# Fitting an antibody to a DUF7718 domain

How does a binder grip a surface where acidic and basic side chains sit among hydrophobic ones and exposed backbone? Covering a polar group costs it its water, so the binder must offer something in return. The target here is a DUF7718 domain-containing protein from Chloroflexota, the site is mostly β-strand, and the binder is an antibody Fv.

Target: MKERGRILRFVVQLEVYLEDIWTPVTRYDNAHRFVHRDDIRPDGTQIKTPPMAFASNEDAFNFALRDLRVNYSFYIERYRQWKRI

Starting antibody: VH: EVQLQESGPSLVKPSQTLSLTCSVTGDSVSDGYWSWIRKFPGNKLEYMGYIKFFDRTNYHPSLKSRISITRDTSKNQHYLQLSSVTTEDTATYYCANDDGDYWGEGTLVTVSA VL: DIVLTQSPATLSVTPGDSVSLSCRASQSVEESLHWYQQKSHESPRLLIKYASTLESGIPSRFSGSGSGTDFTLSINSVETEDFGMYFCQQVYITPETFGGGTKLEIK

This is the structural model for those sequences.
Amino acid sequence: MKERGRILRFVVQLEVYLEDIWTPVTRYDNAHRFVHRDDIRPDGTQIKTPPMAFASNEDAFNFALRDLRVNYSFYIERYRQWKRI
Amino acid sequence: EVQLQESGPSLVKPSQTLSLTCSVTGDSVSDGYWSWIRKFPGNKLEYMGYIKFFDRTNYHPSLKSRISITRDTSKNQHYLQLSSVTTEDTATYYCANDDGDYWGEGTLVTVSA
Amino acid sequence: DIVLTQSPATLSVTPGDSVSLSCRASQSVEESLHWYQQKSHESPRLLIKYASTLESGIPSRFSGSGSGTDFTLSINSVETEDFGMYFCQQVYITPETFGGGTKLEIK
């Protein structure tokens, strides 16, 4: 969500294709320049990080994108371990 | 300063739908997380669920088939609906913000024939 | 679900005493634990967030410590306004859960 070219609210979600469906694995979202990550377990429960503060929502958004781009294999492998496949 | 106030019926019959409103002032209901918590007789607290931006929700698994949390940004309100109630749903219902800084006064809802 | 066990269930003290309230989690919640106070006929009041961060407007006689599974809320020199119920809440993994509470009462 944007207003006047500024990011107000965002969701950045990592998904993996499992059993014929795109499955959410981890997700970042913001509230008032604080952001947290939810790590989604196969049973639907979510592990929530403490909020992280950033100077702007744009900085928070870019951090979230970079983290998922760099660390996607770790998040996917952890999800697979929780699923015990 | 943020203020929350619950409103709705204090008595609901079994099998009916419990509907409560949380009115918010001092903040926008479109920002952050807005939650419902209930306190049973005997001082047990249960986190029922929340709604956040883009109307995404998260519900307690035991309630997932019966609960709906929605909002109306034009009225700055969010809502709880709990269907098919029984006497076990008798509790004081609170609305709160995501940080837990602000809670409504709470409203006692009794489910009784 | 993570079970939070609060002890003691009731703590009887005289104003001026210092006390510690325990909250133990059935599995690690890291530091994602909050403390609330609830007096009769009032809504819960957030005291401590994330184990040790004192909420704005809360007297400095309140403090929190712990991580993982063992958490403590401490009150230095209890005042008469402090009597009531105290609850811990884990916000680490859904569904978020509360402890059963500790009643702080006058001796």

All structures and binding effects are computed, not measured. H: and L: mark the antibody's heavy and light chains, each numbered sequentially; residues without a prefix belong to the target. Each step edits the incumbent, the best design so far.

## 1. H:D101E

How does H:D101E affect the predicted favourability of binding? It is essentially unaffected. Neither acid makes steady target contact from this CDR-H3 position, so the extra methylene has no evident use. The starting design stays.

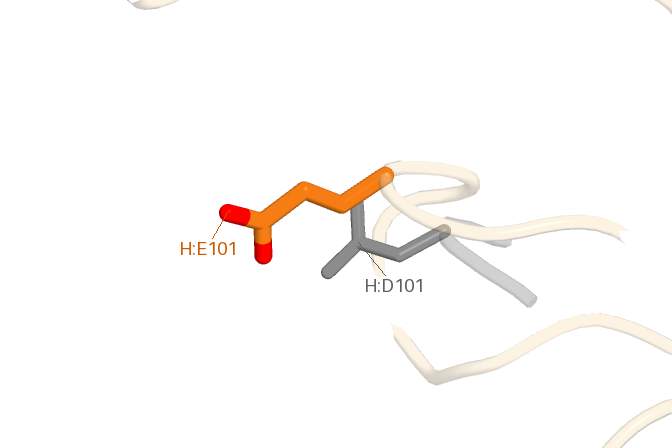
H:D101E has no target residue close enough to draw; close-ups show the old side chain in gray, the new in orange and target residues in blue. Throughout, dashed lines are the polar contacts of just the one model drawn; the text counts only contacts that most of the models share.

## 2. H:Y33E

Would you expect H:Y33E to loosen the binder's hold? No, the predicted hold tightens, giving a new incumbent. The CDR-H1 tyrosine hydrogen-bonds to D29 and rests against H36, whereas glutamate has no steady partner. The benefit may be indirect: H:K52 gains a hydrogen bond to H36 and no longer sits near the like-charged R27, although H:R56 loses its packing against R27.

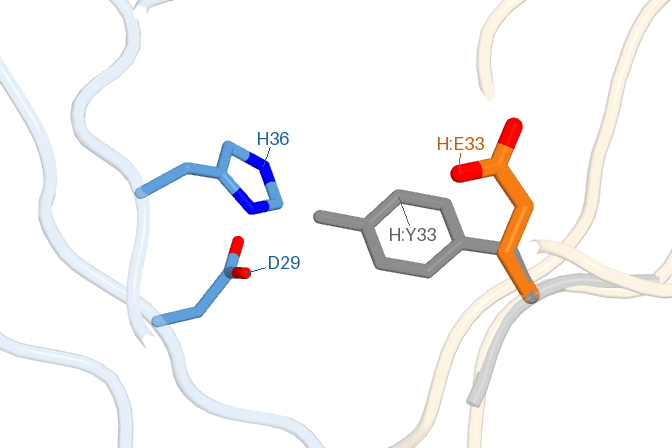
H:Y33E with target D29 and H36.

## 3. L:I93F

Is L:I93F likely to strengthen binding? No, it is probably neutral. In CDR-L3, isoleucine lies against R41, T45 and I47. The ring keeps R41 and I47 but loses T45, while L:T94 gains contact with K48. These changes may cancel, and isoleucine stays.

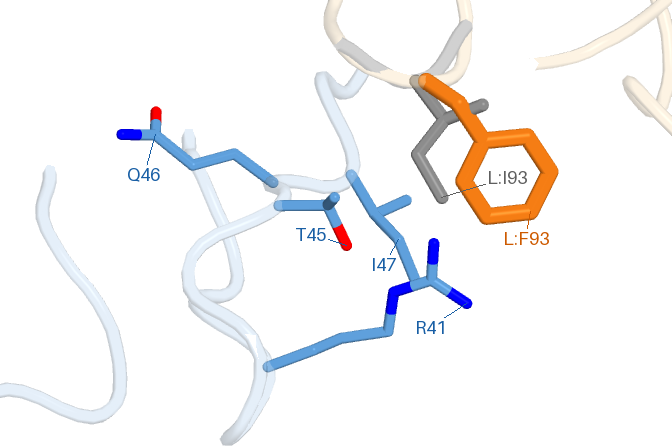
L:I93F with target R41, T45, Q46 and I47.

## 4. H:F53L

What does H:F53L do to the computed favourability of binding? Very little. The CDR-H2 phenylalanine touches R9, V11, D29 and N30; leucine keeps only R9, while H:R56 regains R27. Perhaps the ring earns little by covering a largely polar patch. The incumbent stands.

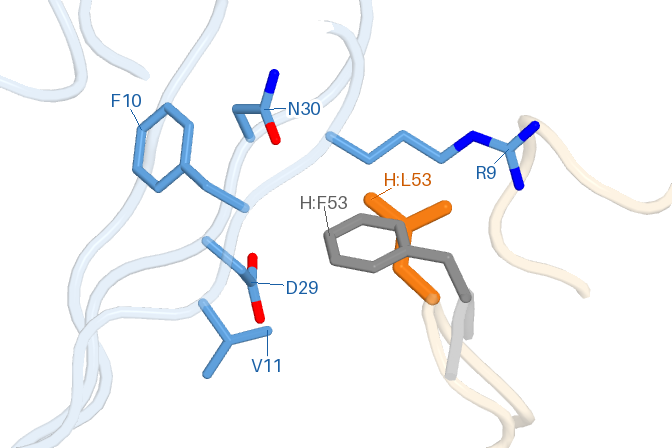
H:F53L with target R9, F10, V11, D29 and N30.

## 5. L:T94H

Should L:T94H loosen the hold? Yes, the prediction is far worse, and the edit is dropped. This CDR-L3 threonine makes two hydrogen bonds to the backbone of Q46, one through its own backbone. Histidine yields no reliable pose, so its contacts are unknown. Its ring may be too bulky for such a close approach to the strand.

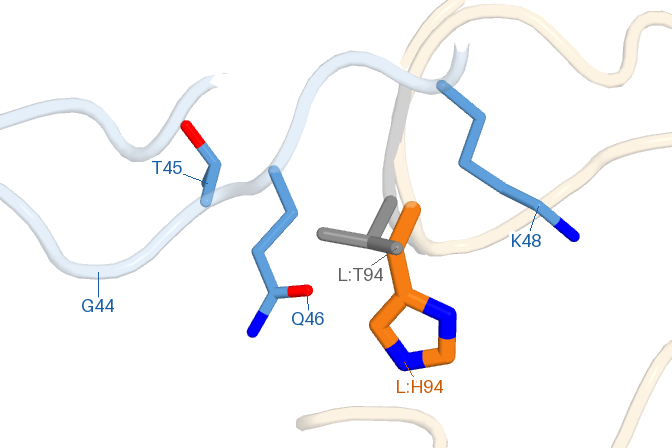
L:T94H with target G44, T45, Q46 and K48.

## 6. L:Y92S

Is L:Y92S likely to strengthen binding? No, it probably weakens it. Serine preserves this CDR-L3 position's backbone hydrogen bond with K48 but loses the ring's packing against I47, and L:I93 loses R41. Hydrophobic cover for I47 seems to matter, and tyrosine stays.

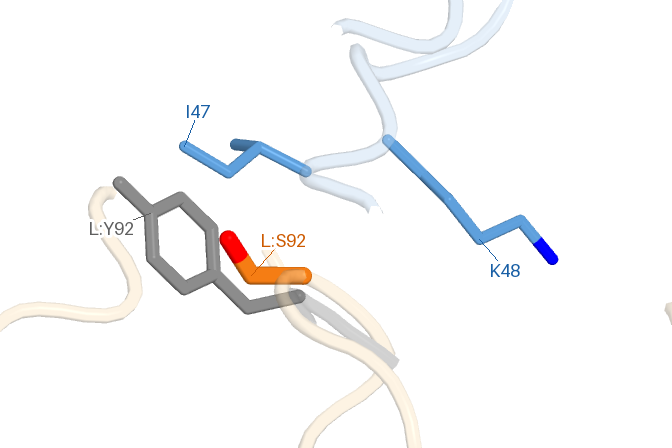
L:Y92S with target I47 and K48.

## 7. H:S30L

How does predicted binding respond to H:S30L? It hardly moves. The CDR-H1 serine hydrogen-bonds to R9 through both backbone and side chain, whereas leucine only grazes it. Either those bonds are worth little or new packing between H:D31 and H32 compensates. Serine stays.

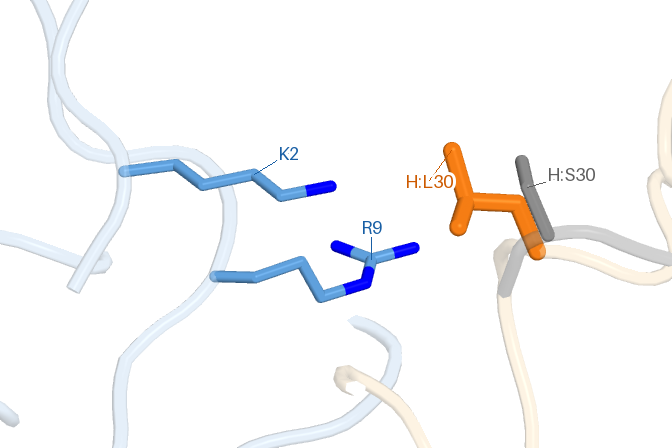
H:S30L with target K2 and R9.

## 8. H:F53N

Would you expect H:F53N to loosen the hold? No, the modelled hold tightens, and this becomes the incumbent. Like leucine, asparagine keeps packing against R9 alone, but it adds a hydrogen bond to the backbone of N30. That suggests this spot rewards a polar partner more than bulk.

Other contacts shift and may contribute: H:E33 gains a salt bridge with K48, while H:D31 loses its bridge with R9 and H:K52 its bond to H36.

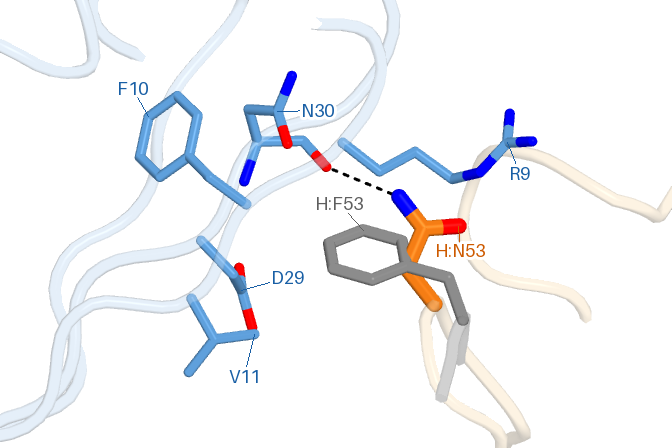
H:F53N with target R9, F10, V11, D29 and N30.

## 9. H:S30A

Is H:S30A likely to strengthen binding? No, it is probably neutral. In this incumbent serine only brushes R9, as does alanine, so the hydroxyl seems dispensable. H:D31 recovers its salt bridge with R9 without a clear benefit, and the edit is set aside.

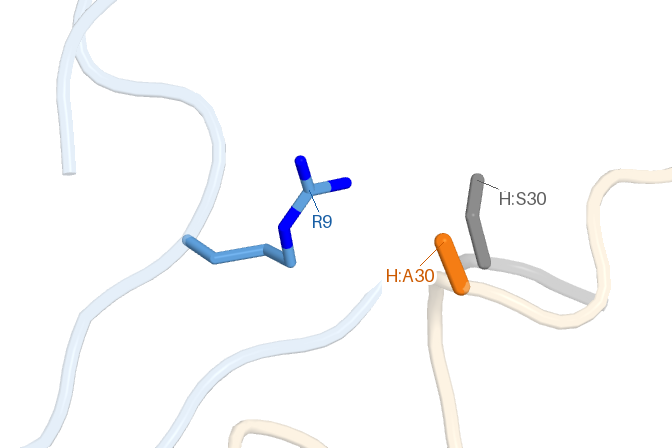
H:S30A with target R9.

## 10. L:Y50N

How does L:Y50N affect the predicted favourability of binding? It goes down. The CDR-L2 tyrosine lies against P50 and P51 in a target loop, which asparagine scarcely reaches. Proline rings pair well with aromatic faces, and losing that surface plausibly explains the drop. Tyrosine stays.

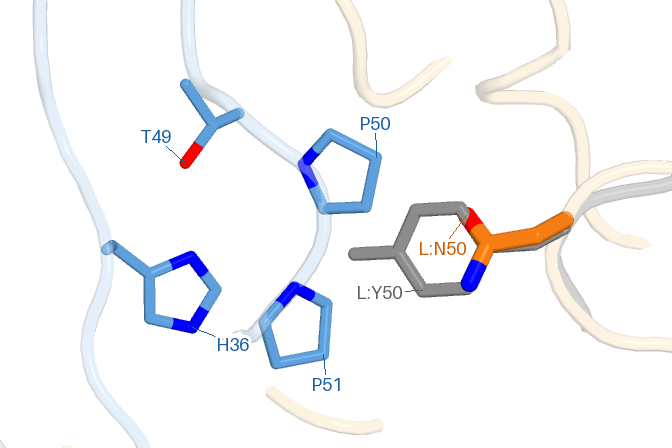
L:Y50N with target H36, T49, P50 and P51.

## 11. H:D99E

Should H:D99E loosen the hold? No, the computed hold is about the same. Neither acid at this CDR-H3 position steadily touches the target. Neighbouring H:D98 gains a salt bridge with K48, but the incumbent stands.

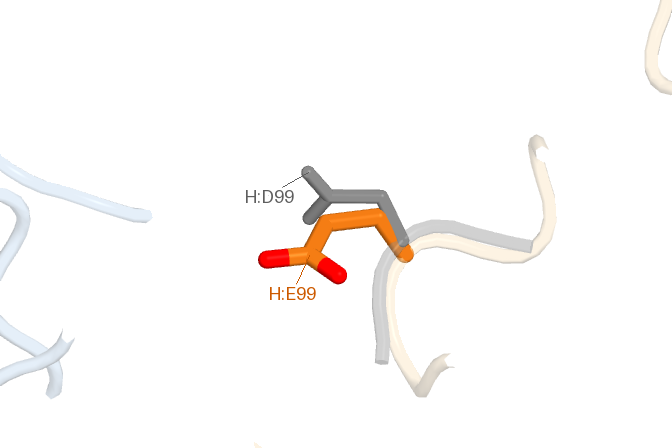
H:D99E, with no target residue close enough to draw.

## 12. L:E96F

Is L:E96F likely to strengthen binding? Yes, likely, and it is carried forward. In CDR-L3, a salt bridge with K48 gives way to packing against the same residue. Lysine has a long hydrocarbon stem that a ring can cover. With H:E33 and H:D98 both pairing with its charge in the new model, the glutamate may have been redundant.

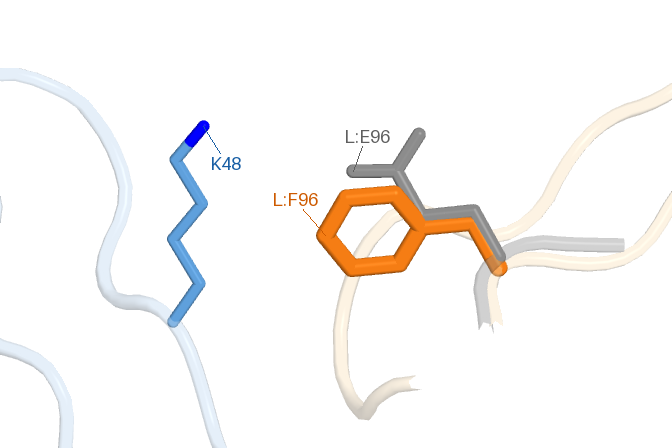
L:E96F with target K48.

## 13. L:I93L

What does L:I93L do to predicted binding? Almost nothing. Isoleucine now lies against T45 and I47, and leucine reaches both. The patch seems to accept either branching pattern, and isoleucine stays.

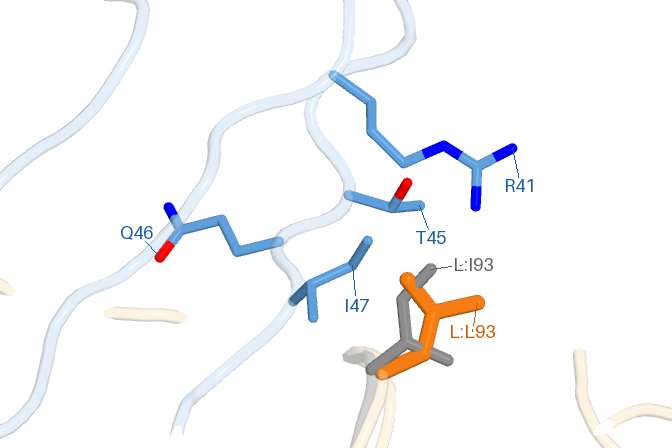
L:I93L with target R41, T45, Q46 and I47.

## 14. H:D31G

Would you expect H:D31G to loosen the hold? No, the predicted hold barely changes. The CDR-H1 aspartate rests against H32 and hydrogen-bonds to its backbone; glycine merely skims R9. H:N53 gains packing and a hydrogen bond with D29, which may offset the loss. Aspartate stays.

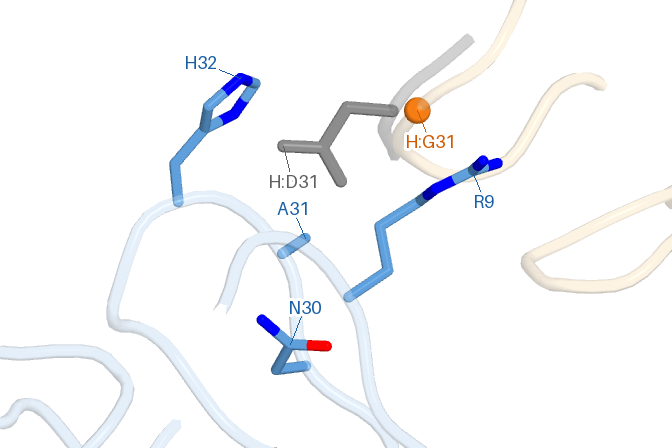
H:D31G with target R9, N30, A31 and H32.

## 15. L:I93F

Is L:I93F likely to strengthen binding in the present incumbent? No, it probably weakens it, and is dropped. The ring again loses T45, but unlike in step 3 it has no R41 contact, and no neighbour gains anything. Being left with only I47 may explain why a once neutral edit now costs something.

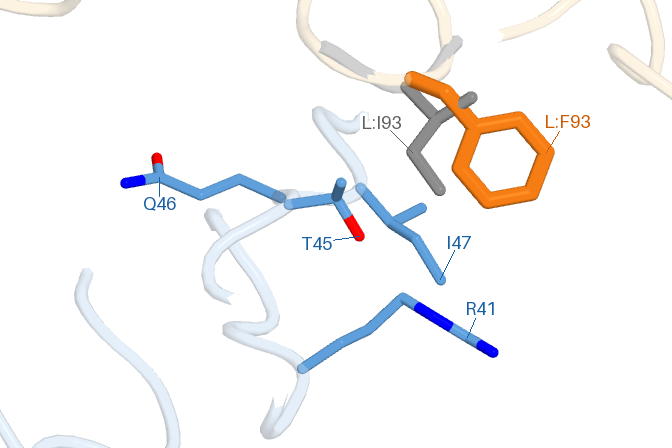
L:I93F with target R41, T45, Q46 and I47.

## 16. H:D31N

How does H:D31N affect the computed favourability of binding? It stays about level. Asparagine keeps the packing against H32 and trades the bond to that residue's backbone for one to R9, while H:N53 gains a hydrogen bond to N30. As with glycine, the charge appears unnecessary. The incumbent stands.

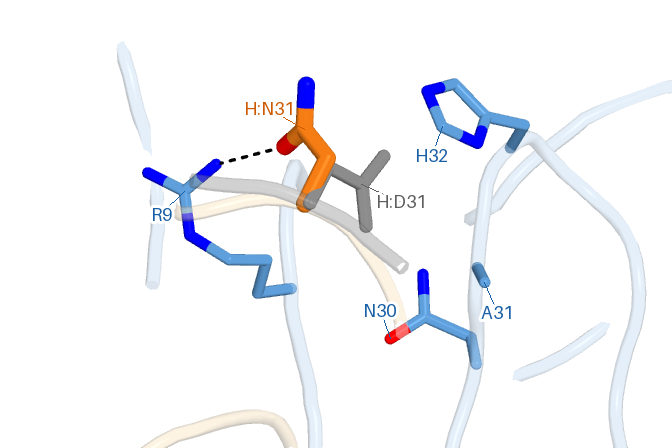
H:D31N with target R9, N30, A31 and H32.

## 17. H:K52R

Should H:K52R loosen the hold? No, the predicted hold is much the same. The CDR-H2 lysine forms salt bridges with D29 and D38. Arginine keeps D29 and touches H36, but approaches the like-charged K48, while H:R56 takes over D38. Both acids remain paired, which may explain the tie. Lysine stays.

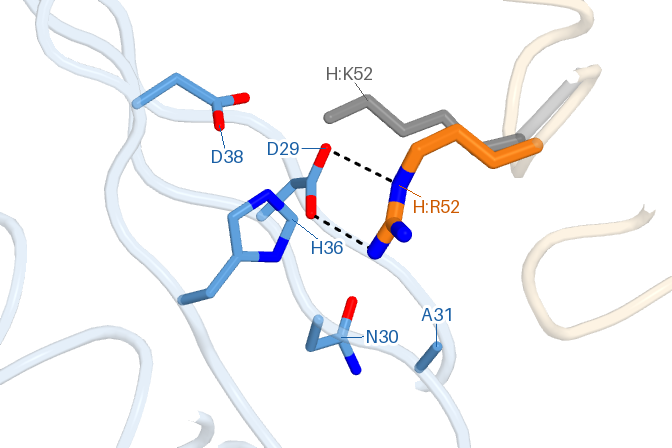
H:K52R with target D29, N30, A31, H36 and D38.

## What the target wants

The best design carries H:Y33E/H:F53N/L:E96F. It is predicted to bind far better than the start, with a confidently modelled interface.

Final antibody: VH: EVQLQESGPSLVKPSQTLSLTCSVTGDSVSDGEWSWIRKFPGNKLEYMGYIKNFDRTNYHPSLKSRISITRDTSKNQHYLQLSSVTTEDTATYYCANDDGDYWGEGTLVTVSA VL: DIVLTQSPATLSVTPGDSVSLSCRASQSVEESLHWYQQKSHESPRLLIKYASTLESGIPSRFSGSGSGTDFTLSINSVETEDFGMYFCQQVYITPFTFGGGTKLEIK

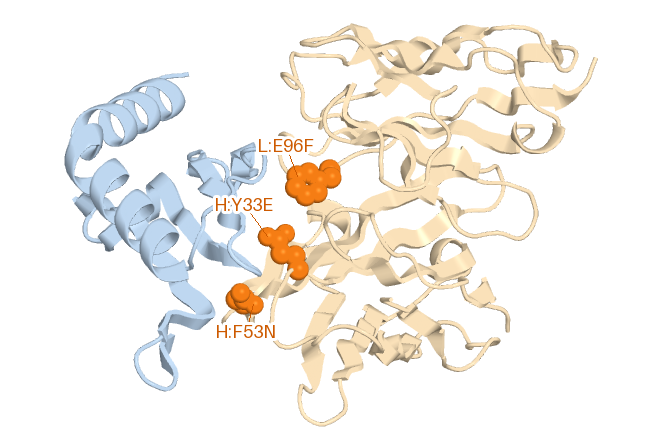
The final complex, with the target in pale blue, the binder in pale orange and the side chains that differ from the start as orange spheres.

The predictions favour a close fit of CDR-L3 along the strand from T45 to K48: threonine at L:94 for the backbone of Q46, tyrosine at L:92 to cover I47, and a branched aliphatic side chain at L:93. They also favour aromatic rings at L:50, against P50 and P51, and at L:96, against K48, whose charge is met by H:E33 and H:D98.

On the heavy chain, they favour glutamate over tyrosine at H:33 and a small polar amide at H:53, near the backbone of N30. Either lysine or arginine serves at H:52, facing D29. H:F54 covers R9, F10 and V11, though no step tests its worth. H:30, H:31, H:99 and H:101 tolerate the edits tried.

The predictions argue most strongly against histidine at L:94. They also discourage small polar replacements for the tyrosines at L:50 and L:92 and, with the three retained edits in place, phenylalanine at L:93.